Antibody Fv recognition of a DUF1659 domain-containing protein

The starting design was an antibody Fv of 226 residues, modelled against a DUF1659 domain-containing protein from unclassified Bacillota. It lay across a helix and the neighbouring strands and loops of the target. All structures were computed, and every verdict on binding is a prediction drawn from a modelled interface rather than a measurement.

Target sequence, possibly one domain of the protein: MAVTAIPLGTRLTLRLNTGLDENFNPVYRNRSWNNVKSTADHEDLFELGEELGSLQVHTLEAIRRVDENDLEEE

Starting design: VH: QVQLVQSGAEVRKPGASVKVSCKASGDTFKFDIFSWVRQAPGQGLEWMGSIVDKVGLDAYAQKFQGRVTITADESTSTAYMELSSLRSEDTAIYYCARGIITSLSFNSWGKGTLVTVSS VL: DIQMTQSPSTLSASIGDRVTITCRASEGINNNLAWYQQKPGKAPKLLIYKASTLASGAPSRFSGSGSGTDFTLTISSLQPDDFATYYCQQAVDLLWTFGGGTKLEIK

The two are predicted to dock like this:
């Protein structure tokens, strides 16, 4: 039995540090863009994320790729 | 440099959709950004949305979310903007513009496509 | 969404004048600000990007300054070719916003 992943979507997310709360815990904001090609290279997405992060007002904490898939039997 | 050639003028009735194309030729960068900016008669510039061709990443102005779809075909170096549920206030010149991620500015512009929405 | 407030909306000036046009962002945008010139019936032309960098082909009499929320475009000595409409533009988070424009007219 063969099972395949059917891509439903790919999202690029920047995790941005917006400062500290009153207890000195980091506070984060996410900025995301949908409709990234499921076939996009991780290296390309990372490089793009670095460029986008350098333009942000807040500090870039992480570059995240989120993939959603259905699993189906062939 | 980069030349942007847009499709010809369009006339539509309210409620219809329109799709405008923008073909790029010349020098390109790894992360070219195709953008659509419109201008109604006597009005200012209004950004509608953009796409990063290489990876398909897109962004839309809140005003147009749900009505505009921007796509790109990397094999033909062509971007498309489709605007649905047209109204008379959508009558405008629609510019295609190209930018690069490092400056976030539009250094190349098409000549514009007039879209007229009338009953 | 970041709002861009541009002033004045219309400005009358004479050839040779020093002209300033301002743009204010509703939130900090660092130096991510561009200026465009547009003449009737034509596409906009990039003049300044990154707040203060002169675009290729733009005349040296144009300069930009500012950071954060307050930005200025300056024309050091107005020429006949400079009568046009000027727009500022920001693009934080890949969400572009234009100012309302400043129409520069001959006095």

Numbering is sequential along each chain and follows no antibody scheme. Binder residues carry the prefix VH or VL, and residues without a prefix belong to the target.

Along the target helix, VH K30 of CDR-H1 formed salt bridges with D44 and E47, while VH F31 lay against both residues and L48. From CDR-H3, VH I101 covered L48, E51 and L52, and VH L104 met L55. CDR-H2 followed a target loop: VH D58 hydrogen-bonded to N35, VH V55 paired its backbone with that of K37, and VH L57 reached L12, W33 and V36. The framework residue VH E74 made a salt bridge with K37. In the light chain, VL N32 bonded to the backbone of L55, VL D93 contacted R31 and Q56, and VL L94 rested on W33 and L52.

Round 1. VH F31W in CDR-H1 and VH L57F in CDR-H2 were introduced together, and the modelled interface deteriorated sharply. The tryptophan kept the contacts with D44, E47 and L48. The phenylalanine held only W33, losing the leucine's reach to L12 and V36. VH K54 gained a salt bridge with D44, while VH E74 lost its bridge with K37. A flat ring may have fitted less well than a branched chain at VH 57, although either mutation could have contributed.

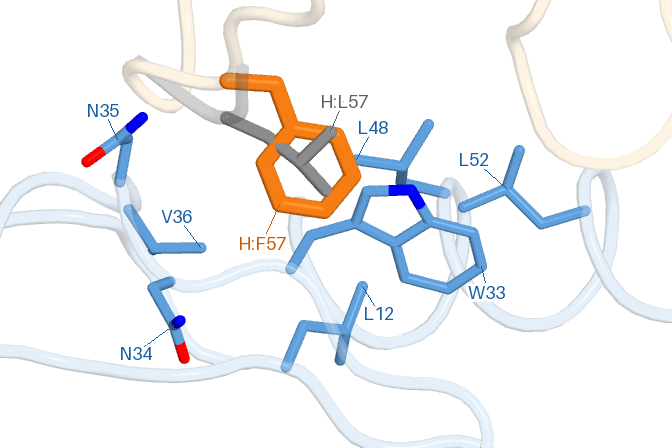
VH L57F beside target L12, W33, V36 and their neighbours, with the old side chain in gray, the new one in orange and target residues in blue. These views use one predicted model apiece and draw its polar contacts as dashes; some don't hold up in repeat predictions, and the text doesn't count them.

Round 2. With VH T102K in CDR-H3, the modelled interface was essentially unchanged. The threonine had only grazed E51 and L55, whereas the lysine lay against E51 and formed a salt bridge with it. Such a pair may gain little over the same charges surrounded by water. The starting design remained the best so far.

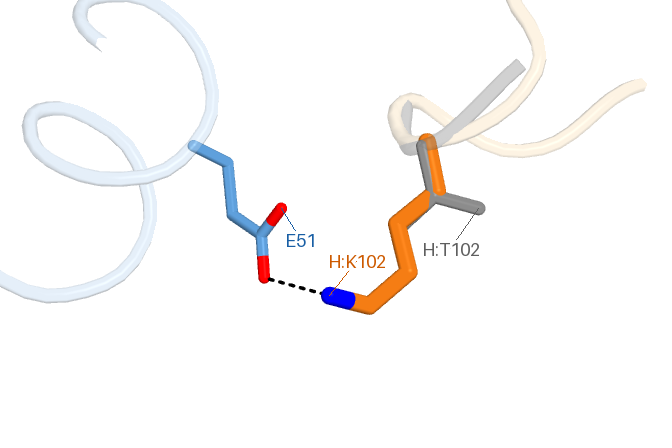
VH T102K beside target E51.

Round 3. The mutation VL D93F, in CDR-L3, improved the modelled interface. The aspartate had contacted R31 and hydrogen-bonded to Q56. The phenylalanine spread across L16, R31, W33 and Q56, and its backbone bonded to W33 in place of R31. Elsewhere, VL N32 settled against L55 and VH K54 paired with D44. The ring probably helped by covering nonpolar surface on the target strands, and arginine is also a good partner for an aromatic face. This mutation was carried forward.

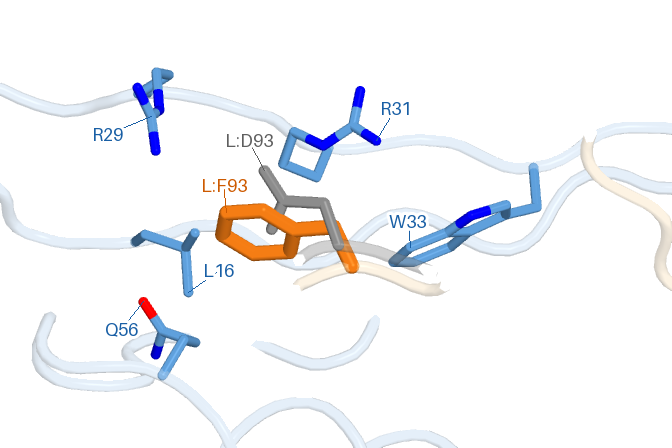
VL D93F with target L16, R29, R31, W33 and Q56.

Round 4. Adding VH D58T in CDR-H2 and VL V92I in CDR-L3 gave a design expected to be a stronger binder. The threonine stayed against N35 but exchanged the aspartate's hydrogen bond for a backbone-to-backbone bond with N34. VH G56 gained a backbone bond to N35, and the VH K54 bridge to D44 disappeared. The isoleucine rested on Q56, which the valine had hardly reached. Closer backbone pairing and added packing were both plausible causes. The two mutations joined VL D93F in the best design so far.

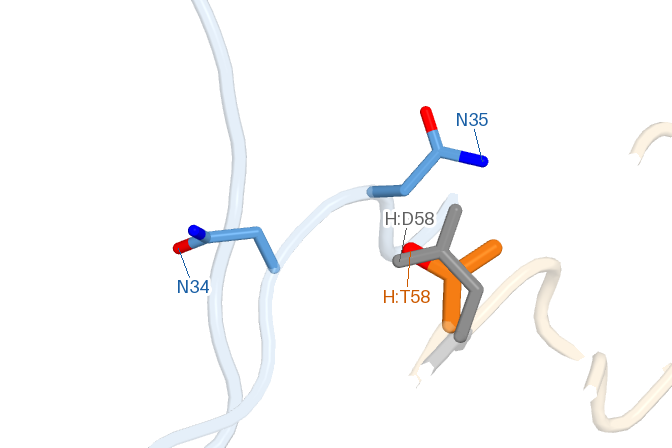
VH D58T next to target N34 and N35.

Round 5. VH L57N, made alone, was expected to weaken binding. The asparagine retained W33 but lost L12 and V36. Nearby, VH V55 shifted from A40 and L45 to V36 and L48, and VL N32 no longer lay against L55. Asparagine resembles leucine in shape but is polar, so the result suggested that this site needed a hydrophobic side chain. The leucine stayed.

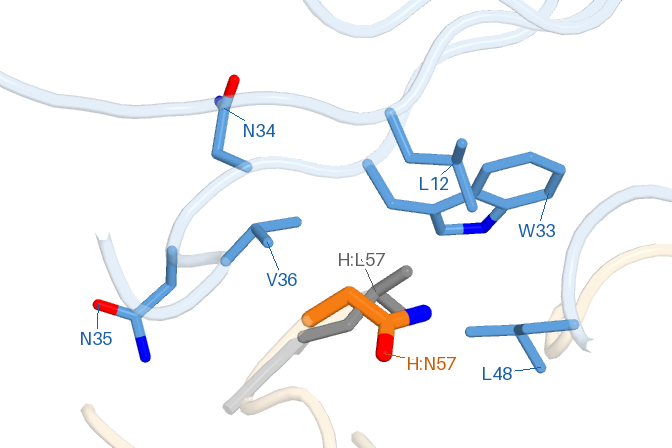
VH L57N among target L12, W33, N34, N35, V36 and L48.

Round 6. VH T102N left the modelled interface about where it had been. Like the threonine, the asparagine merely brushed E51 and L55. Taken with the earlier lysine, this suggested a peripheral position that tolerated different polar side chains. The mutation was not kept.

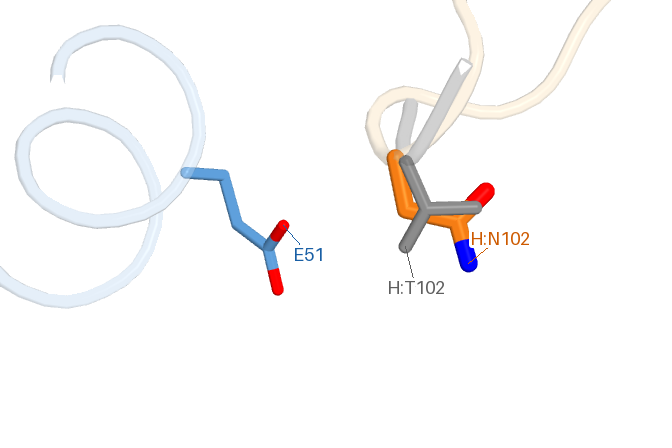
VH T102N near target E51.

Round 7. When VH G56E in CDR-H2 was combined with VH I101A in CDR-H3, the modelled interface deteriorated. The glutamate lay against K37, but the glycine's bond to N35 was gone. So were the backbone bond from VH K54 to K37 and the contacts of VH T58 with N34 and N35. The alanine reached only E51, giving up L48 and L52. Disturbed loop pairing and lost hydrophobic contact could each have been costly, and both mutations were dropped.

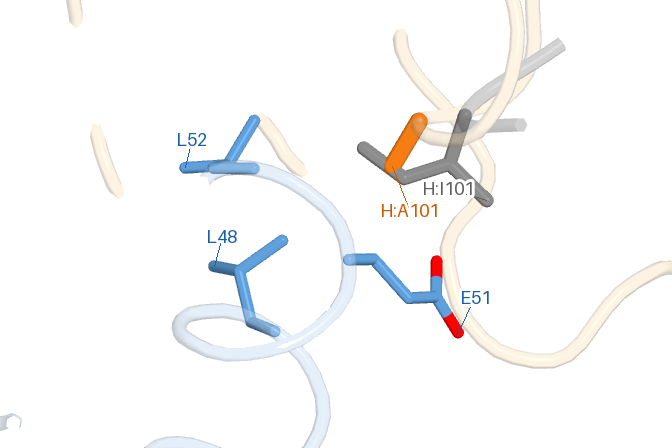
VH I101A facing target L48, E51 and L52.

Round 8. A design carrying VH G56E and VL L94I, the latter in CDR-L3, was expected to be a weaker binder than the best design so far. The glutamate again met K37, with the same losses along CDR-H2. The isoleucine kept L52 but lost W33, perhaps because it branches closer to the backbone than leucine and fills space differently. Neither mutation was retained.

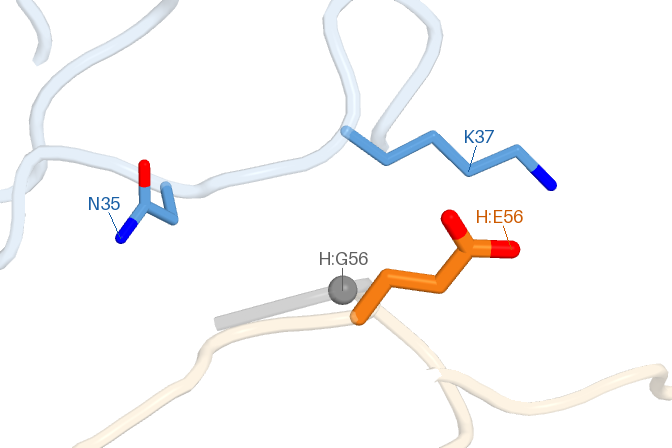
VH G56E with target N35 and K37.

Round 9. VH G56E was next paired with the reversion VL F93D, and the modelled interface deteriorated. This happened despite two new salt bridges, from the glutamate to K37 and from the aspartate to R31. The aspartate also bonded to Q56 and kept the backbone bond to W33, but the ring's packing against L16 and W33 was lost. VH T58 moved its backbone pairing from N34 to N35, VH L57 lost L12, and VH K54 lost its bond to K37. The charge pairs apparently could not repay these losses, and the variant was set aside.

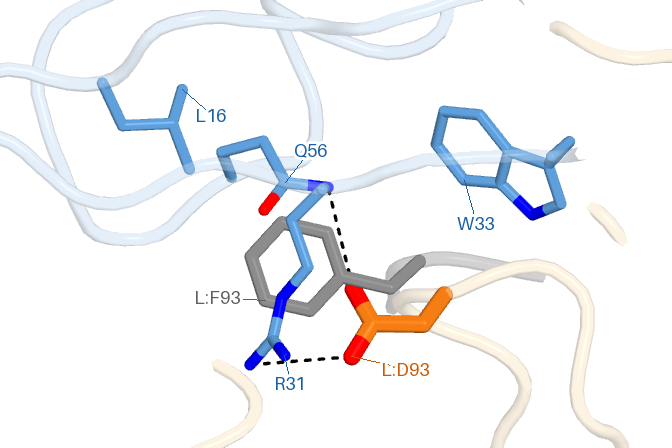
VL F93D with target L16, R31, W33 and Q56.

Round 10. Together, VL F93D and VL L94I produced what was expected to be a weaker binder. The aspartate again paired with R31 and the isoleucine held only L52, so neither side chain lay against W33. VH I101 slid from L48 towards L55, VL N32 lost its packing on L55, and the bond from VH K54 to K37 disappeared. Uncovering the target tryptophan was a likely cost. The best design so far stood.

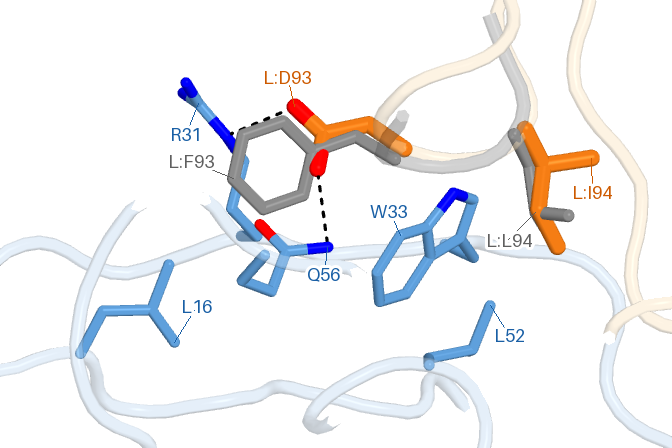
VL F93D and VL L94I with target L16, R31, W33, L52 and Q56.

Round 11. The modelled interface deteriorated with VH L104Y in CDR-H3 and VL F93Q. The tyrosine preserved the contact with L55 and added a hydrogen bond to the backbone of E51. The glutamine bonded to R31 and kept the backbone bond to W33, but no longer covered L16, W33 or Q56. This agreed with a preference for a ring at VL 93, although the tyrosine's own effect remained unknown. Both were discarded.

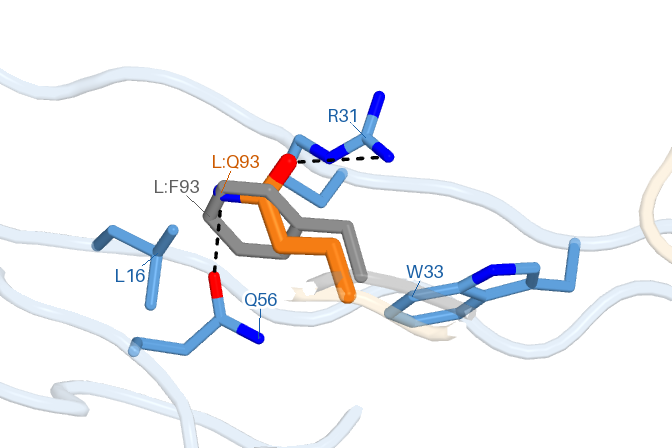
VL F93Q beside target L16, R31, W33 and Q56.

Round 12. Introducing VH G56W with VL I92F yielded a design expected to bind more weakly. The phenylalanine lay on Q56 as the isoleucine had. The tryptophan met K37, while CDR-H2 lost the same bonds to N34, N35 and K37 as in rounds 7 and 8. Similar disruption with two such different side chains suggested that the loop relied on the small size or backbone freedom of glycine. Neither mutation was carried forward.

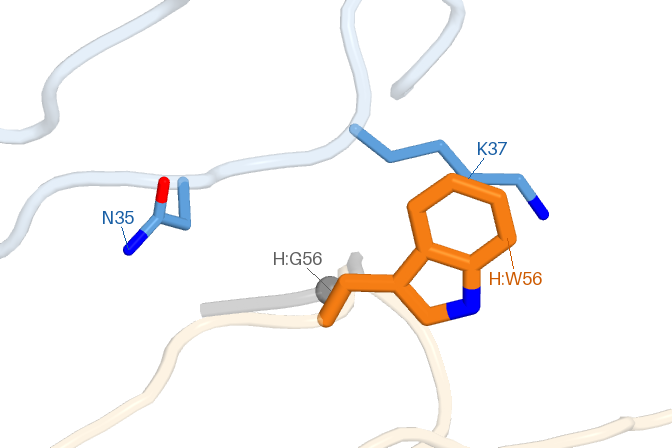
VH G56W beside target N35 and K37.

Round 13. With the adjacent mutations VH L57F and VH T58I, the modelled interface deteriorated greatly. The phenylalanine again kept W33 and lost L12 and V36. Both new residues made backbone bonds to N35, but the bonds from VH T58 to N34, VH G56 to N35 and VH K54 to K37 were gone. VL I92 gained contacts with L55 and Q56, while VL F93 lost L16. A ring at VH 57 had now accompanied two large setbacks, pointing to a poor fit without isolating it. The pair was rejected.

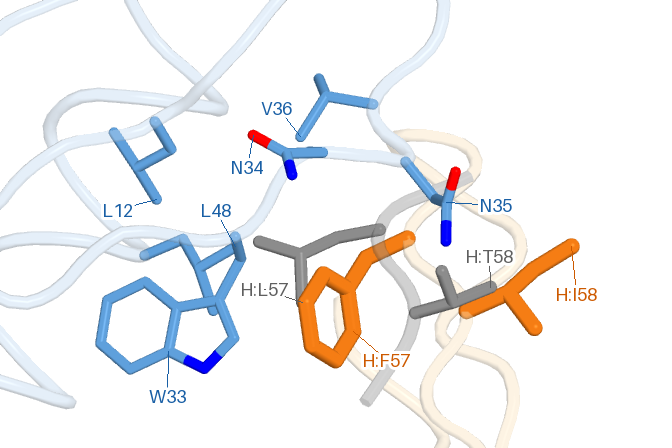
VH L57F and VH T58I with target L12, W33, N34, N35, V36 and L48.

Round 14. VL K50R in CDR-L2, combined with the reversion VL I92V, was expected to bind about as well as the best design so far. The lysine had only skimmed L55, and the arginine made no consistent contact. The valine gave up the firmer contact with Q56. This hinted that VH D58T had mattered more in round 4, although the arginine could have masked a cost. The design was left as it was.

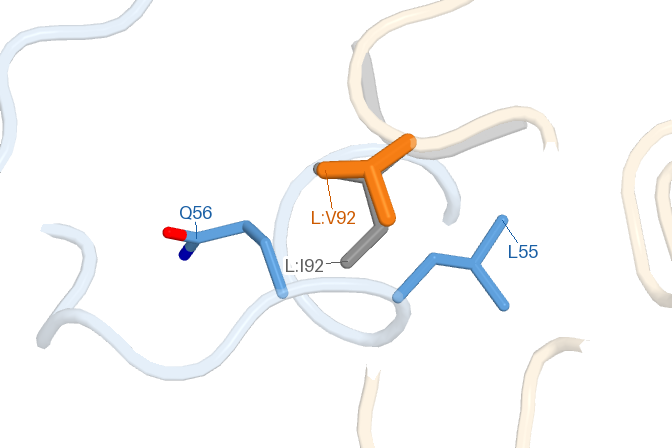
VL I92V near target L55 and Q56.

Round 15. The combination of VH L57R and VL L94Y was expected to be a much weaker binder. The variant could not be placed reliably on the target, so no new contacts could explain the result. Both leucines had lain against W33, and a charged side chain and a bulky ring may have been incompatible with that hydrophobic patch. Neither was kept.

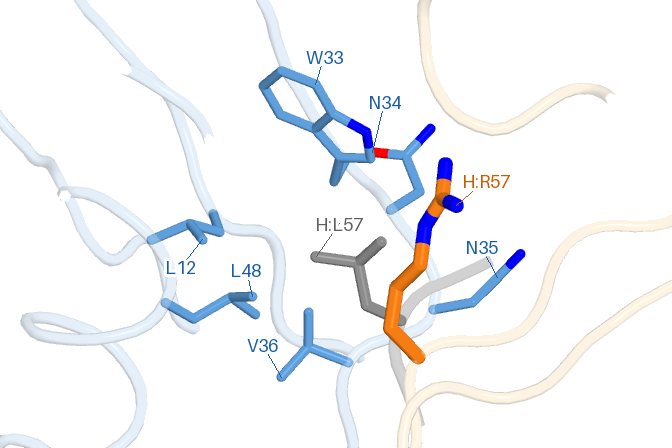
VH L57R with target L12, W33, N34, N35, V36 and L48.

The best design overall was the one from round 4, carrying VH D58T, VL V92I and VL D93F. It was expected to be a stronger binder than the starting design, and its interface was modelled with moderate confidence.

Final design: VH: QVQLVQSGAEVRKPGASVKVSCKASGDTFKFDIFSWVRQAPGQGLEWMGSIVDKVGLTAYAQKFQGRVTITADESTSTAYMELSSLRSEDTAIYYCARGIITSLSFNSWGKGTLVTVSS VL: DIQMTQSPSTLSASIGDRVTITCRASEGINNNLAWYQQKPGKAPKLLIYKASTLASGAPSRFSGSGSGTDFTLTISSLQPDDFATYYCQQAIFLLWTFGGGTKLEIK

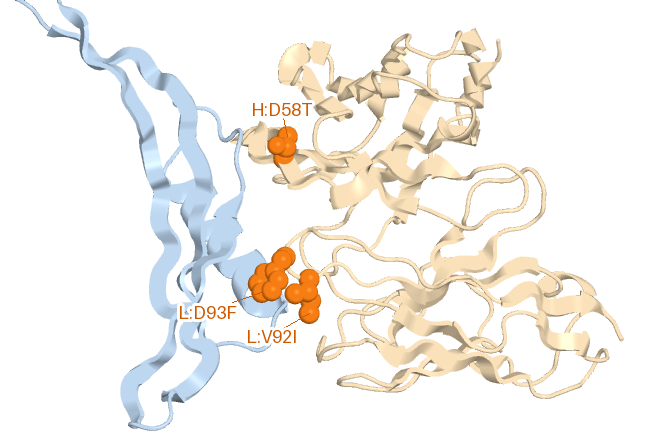
The whole final complex, with the target in pale blue, the binder in pale orange and the side chains that differ from the start as orange spheres.

The predictions favoured a binder that surrounded W33 with well-fitted nonpolar side chains: leucine at VH 57 reaching L12 and V36, phenylalanine at VL 93 covering L16 and R31, and leucine at VL 94 extending to L52. Single mutations supported the first two, while the third rested on paired changes. Along the target loop from N34 to K37, they favoured backbone pairing with CDR-H2, with glycine at VH 56 and threonine at VH 58, though neither position was varied alone.

On the helix, the preferred model kept hydrophobic side chains at VH 31, VH 101 and VH 104 against L48, L52 and L55. It also kept the untested salt bridges of VH K30 with D44 and E47, and of VH E74 with K37. VH 102, and probably VL 50 and VL 92, allowed some variation. The predictions argued against polar or aromatic replacements at VH 57, adding a side chain at VH 56, and trading the ring at VL 93 for a salt bridge or hydrogen bond.